Target, a sugar ABC transporter from Alphaproteobacteria (possibly a single domain): MTEATAAGLAYIPADRKKEGLLLPHSIAFNLLLPTLARPARGLRDRAAEAATVADLAKRLTIKGDTARPVQALSGGNQQKVALAKWLPLAPRVLLLNDPTRGVDVETKREIYVMLRALAAQGKAVVLLSSDTPELVHLCDRVAVMFAGRTVATLERPGISEEAIVGAAMGVAAPGLAA

Starting design, a 78-residue minibinder: MELSVRRDGNELEVTLRDGDDEYTAKGTLPDDASEDAALLLIARLAVRAIVEMRRRTNDDGYPYVGFLGSDFTVDIRR

The site centers on the target's strands. Binder residues 63–67 run between two of them, hydrogen bonding to the stretches Leu127–Ser129 and Asp140–Met145. The binder's helix lies across target Val93, Leu95 and Met145, and its first strand meets the target's N-terminus. All structures and effects on binding here are computed rather than measured, so they may be mistaken. Each edit is made to the parent, the best binder so far.

## Design 1: Arg77Gln

Arg77, near the binder's C-terminus, rests against target Thr150. What does Arg77Gln do?

Prediction: The edit is neutral, and the starting design remains the parent. Glutamine keeps the Thr150 contact, which apparently needs no positive charge.

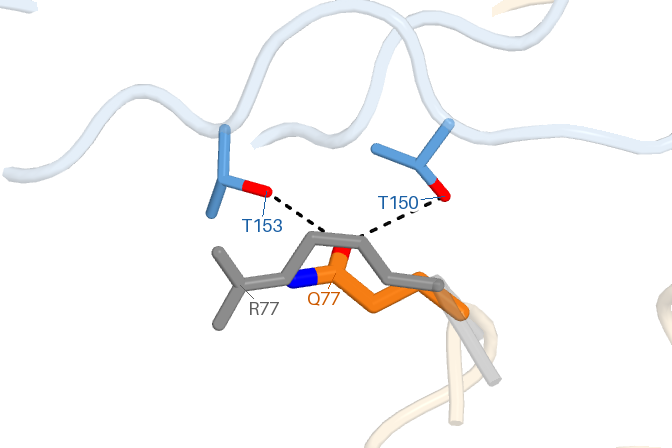
Arg77Gln near target Thr150 and Thr153, with the old side chain gray, the new one orange and the target blue. The close-ups each come from a single predicted structure, whose polar contacts are dashed; only those that persist from model to model count as bonds in the text.

## Design 2: Ala43His

Ala43, on the binder's helix, only grazes target Val93. How does Ala43His fare?

Prediction: It is strongly deleterious and is discarded. No reliable bound arrangement emerges, so its contacts are unknown. A bulky, polar ring probably fits poorly against these hydrophobic strands.

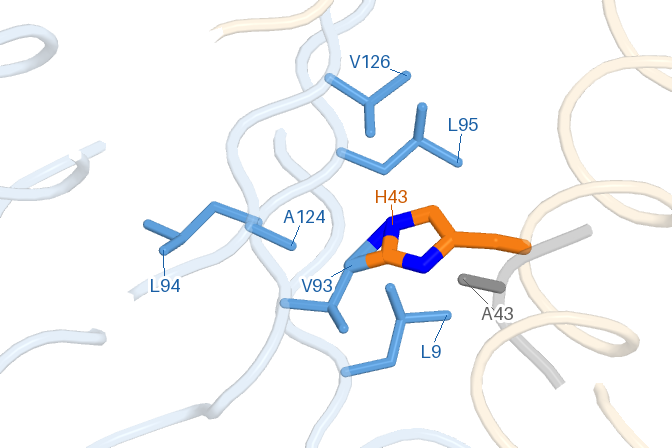
Ala43His with target Leu9, Val93, Leu95 and Val126.

## Design 3: Tyr62Val

Tyr62, in a binder loop, lies against target Asp98, Leu128, Ser129 and Ser130. What follows from Tyr62Val?

Prediction: The effect is neutral, so the parent stays. Valine merely brushes target Val144, Met145 and Ala168, while binder Arg54 gains a hydrogen bond to target Asn97. The ring's original contacts appear dispensable.

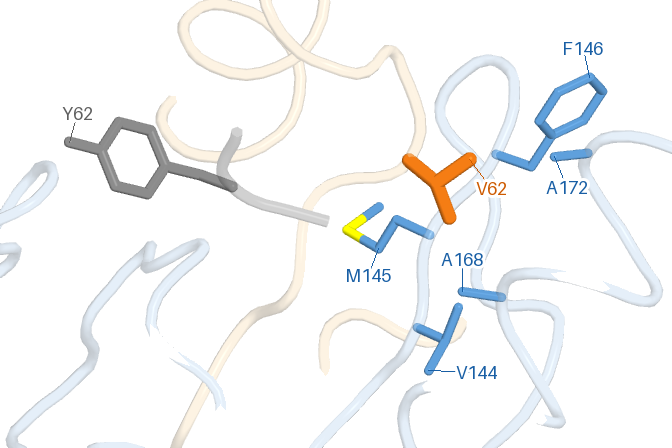
Tyr62Val near target Val144, Met145 and Ala168, with the old binder laid onto the new pose.

## Design 4: Ala46Met

Ala46, in the binder's helix, makes faint contact with target Leu9 and Leu95. What is the effect of Ala46Met?

Prediction: This edit is neutral and is not kept. Methionine settles against both leucines and target Tyr11, but binder Ile50 loses Leu95 and the first strand loses some packing. The gains and losses may cancel.

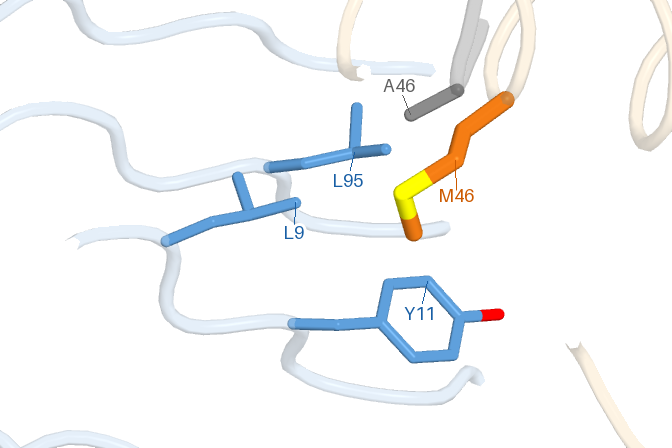
Ala46Met with target Leu9, Tyr11 and Leu95.

## Design 5: Ile50Val

One helical turn along, binder Ile50 touches target Tyr11 and Leu95. What does Ile50Val bring?

Prediction: The edit is beneficial, and this design becomes the parent. Valine keeps Tyr11 and trades Leu95 for target Asn97 and Leu128, perhaps because a shorter side chain lets the helix seat better. The bond from binder Arg54 to Asn97 also forms, but it appears in neutral designs too and is unlikely to explain the gain alone.

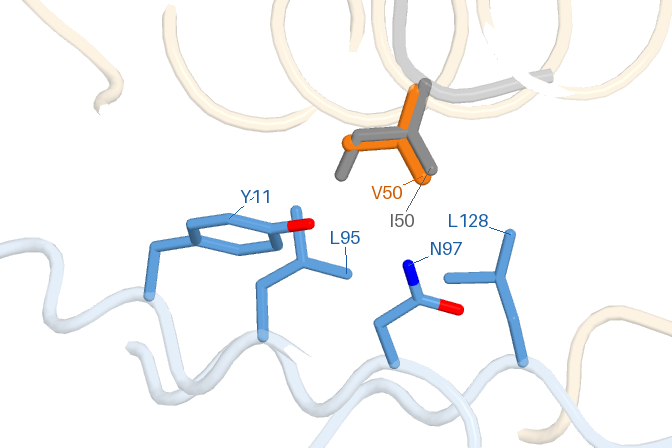
Ile50Val among target Tyr11, Leu95, Asn97 and Leu128.

## Design 6: Leu3Ile

Leu3, in the binder's first strand, leans on target Tyr11. How does Leu3Ile compare?

Prediction: It comes out neutral and is left behind. Isoleucine retains Tyr11 and adds packing and a backbone hydrogen bond with target Ala4. Either hydrophobic shape seems to serve.

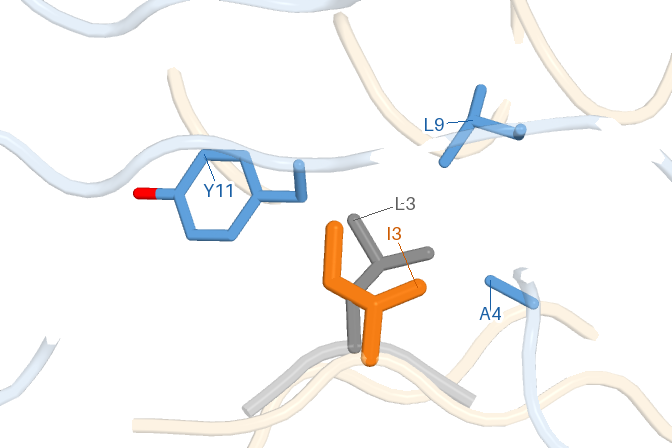
Leu3Ile beside target Ala4, Leu9 and Tyr11.

## Design 7: Gly66Ser

Gly66, in the binder strand that pairs with the target, forms a backbone hydrogen bond with target Leu127. What happens with Gly66Ser?

Prediction: The edit is deleterious and is dropped. The binder shifts, and serine finds no stable partner. Binder Pro63 and Tyr64 also lose their backbone bonds to target Met145 and Ser129. The strand pairing likely leaves no room for a side chain here.

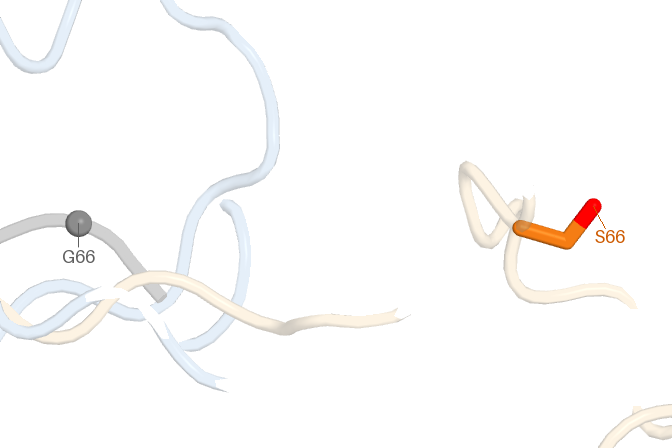
Gly66Ser, with the old binder laid onto the new pose and no target residue near enough to draw.

## Design 8: Ser4Thr

Ser4, in the binder's first strand, touches target Met1. What comes of Ser4Thr?

Prediction: The result is neutral, leaving the parent in place. Threonine makes the same contact, and its extra methyl group seems to add little.

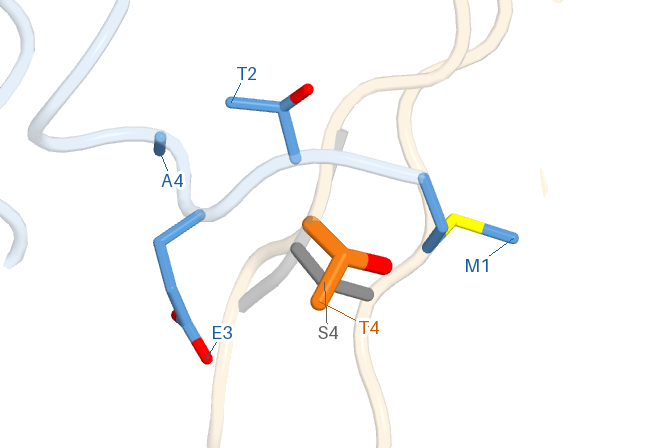
Ser4Thr alongside target Met1, Thr2, Glu3 and Ala4.

## Design 9: Arg6Lys

Binder Arg6 also lies against target Met1. What does Arg6Lys do?

Prediction: It is neutral and is not adopted. Lysine has no lasting contact with the target, suggesting that this touch on the N-terminus contributes little.

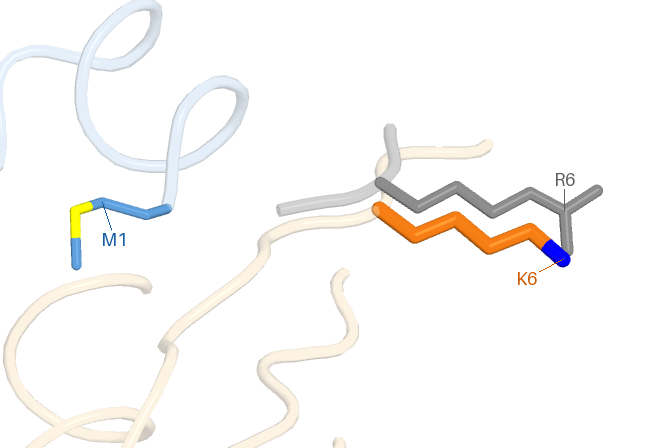
Arg6Lys near target Met1.

## Design 10: Arg54Glu

Arg54, on the binder's helix, hydrogen bonds to target Asn97 and packs against Leu128. How does Arg54Glu fare?

Prediction: Reversing the charge is neutral, and arginine stays. Glutamate loses Leu128 but still bonds to Asn97. Asparagine's amide can both donate and accept hydrogen bonds, which may be why either charge works.

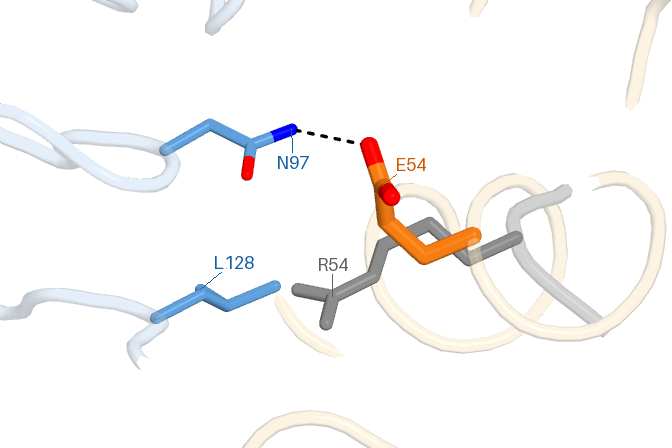
Arg54Glu with target Asn97 and Leu128.

## Design 11: Leu68Met

Leu68, in a binder loop, nestles among target Leu115, Arg116, Val125, Leu138 and Cys139, and its backbone bonds to Val125. What follows from Leu68Met?

Prediction: The edit is neutral, so leucine is retained. Methionine preserves these contacts and also reaches target Ala119 and Leu127. Leucine probably fills this largely hydrophobic pocket well enough already.

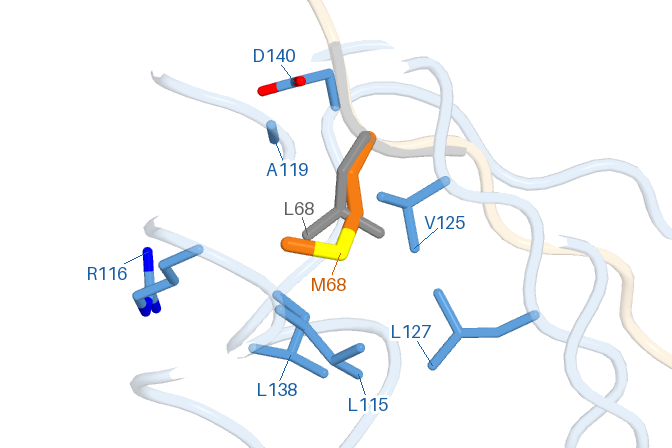
Leu68Met among target Leu115, Arg116, Ala119, Val125, Leu127 and Leu138.

## Design 12: Gly69Ser

Next in that loop, the backbone of binder Gly69 hydrogen bonds to target Asp140. What is the effect of Gly69Ser?

Prediction: This edit is beneficial and joins Ile50Val in the new parent. Serine keeps the bond and also packs against Asp140. Binder Ser70 gains a hydrogen bond to the backbone of target Lys123, Phe72 reaches target Arg92, and Leu68 exchanges target Cys139 for Ala119. Being less flexible than glycine, serine may steady the loop in a favorable shape.

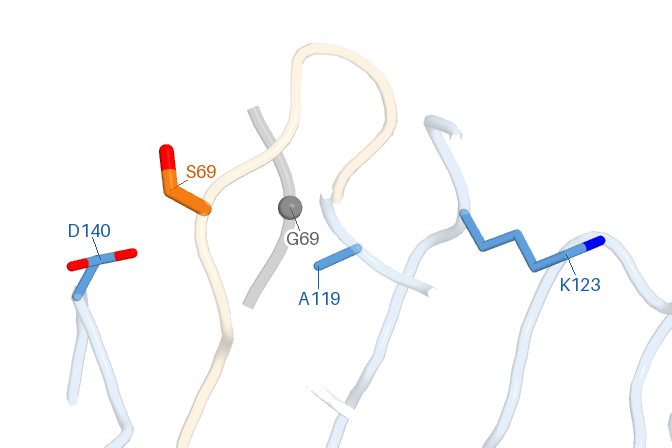
Gly69Ser near target Ala119, Lys123 and Asp140.

## Design 13: Val65Leu

Val65, in the binder's pairing strand, makes a backbone bond with target Ala143 and touches Met145. How does Val65Leu compare?

Prediction: It is deleterious, and the parent stands. Leucine keeps both contacts and adds target Leu128, but binder Arg54 loses Leu128, Ser69 loses its packing on target Asp140, and Ser70 its bond to target Lys123. The larger side chain may crowd its neighbors, and it is less suited to strands than valine.

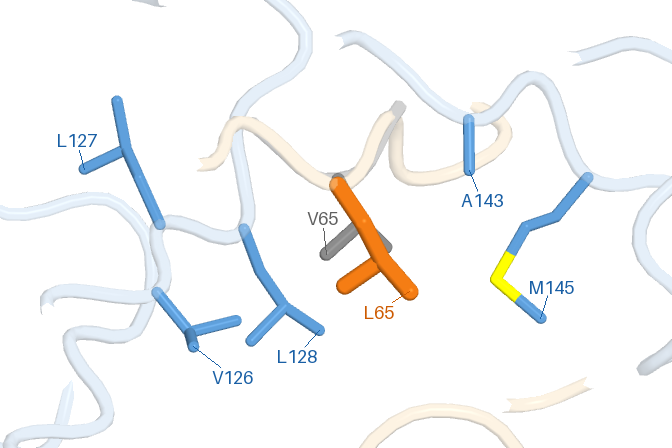
Val65Leu with target Val126, Leu128, Ala143 and Met145.

## Design 14: Pro63Ile

Pro63 begins the same binder strand, with a backbone hydrogen bond to target Met145. What does Pro63Ile bring?

Prediction: The edit is beneficial and is carried into the parent. Isoleucine keeps that bond without adding contacts of its own. Elsewhere, binder Tyr62 bonds to the backbone of target Ala168, binder Met1 and Leu16 pack on target Tyr11, and binder Tyr64 loses target Thr132. The local contacts do not explain the gain, though isoleucine's preference for strands may help.

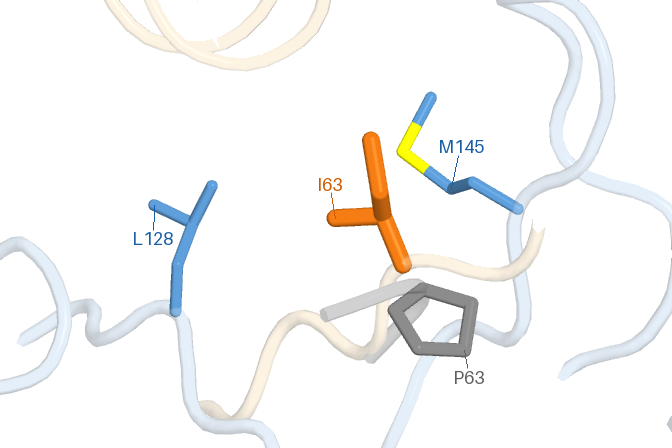
Pro63Ile beside target Leu128 and Met145.

## Design 15: Leu39Arg

Leu39, on the binder's helix, rests on target Gly8, Arg92 and Val93. What happens with Leu39Arg?

Prediction: The edit is strongly deleterious and is rejected. Arginine loses Gly8 and Val93 and puts its positive charge beside Arg92. Binder Ser69 and Ser70 also lose their bonds to target Asp140 and Lys123. Charge repulsion and lost hydrophobic packing are the likely causes.

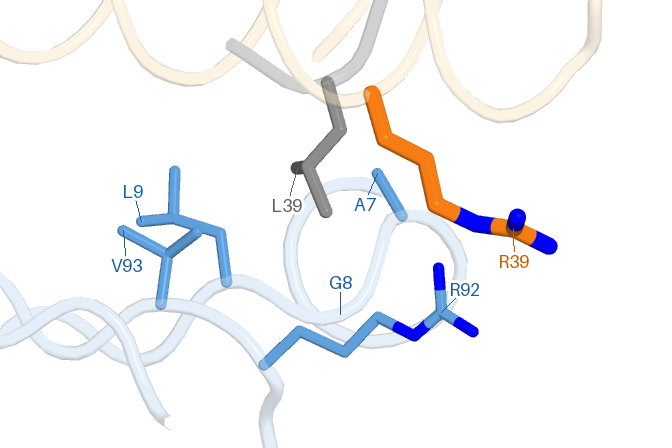
Leu39Arg near target Gly8, Arg92 and Val93.

## The resulting binder

The best design combines Ile50Val, Gly69Ser and Pro63Ile. It is predicted to bind far better than the start, with a confidently modelled interface.

Its sequence: MELSVRRDGNELEVTLRDGDDEYTAKGTLPDDASEDAALLLIARLAVRAVVEMRRRTNDDGYIYVGFLSSDFTVDIRR

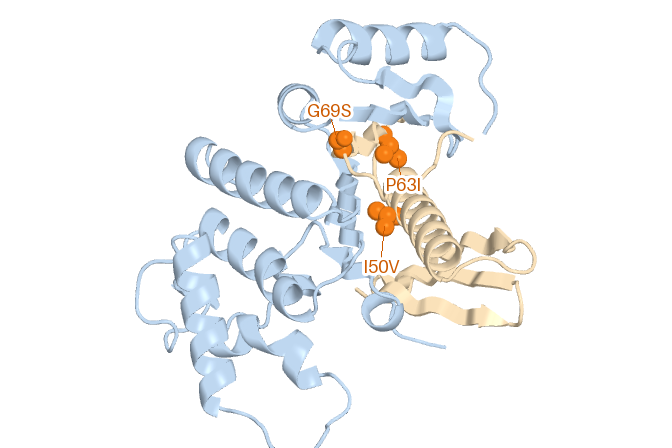
The final complex, with the target pale blue, the binder pale orange and the side chains that differ from the start as orange spheres.

## What does this target want from a binder?

The predictions favor a strand at binder positions 63–67 whose backbone pairs with the target on both sides. It does best with isoleucine rather than proline at 63, valine rather than leucine at 65, and glycine at 66. In the following loop, leucine or methionine at 68 fills the pocket by target Leu115 and Leu138, and serine is preferred to glycine at 69, against target Asp140.

On the binder's helix, the predictions favor modest hydrophobic side chains: leucine at 39, alanine at 43 and valine at 50. Position 54 can bond to target Asn97 with either charge, and positions 3, 4, 6, 46, 62 and 77 tolerate the substitutions tried. The features to avoid are a side chain at 66, extra bulk at 65, a large polar ring at 43, and a positive charge at 39 beside target Arg92.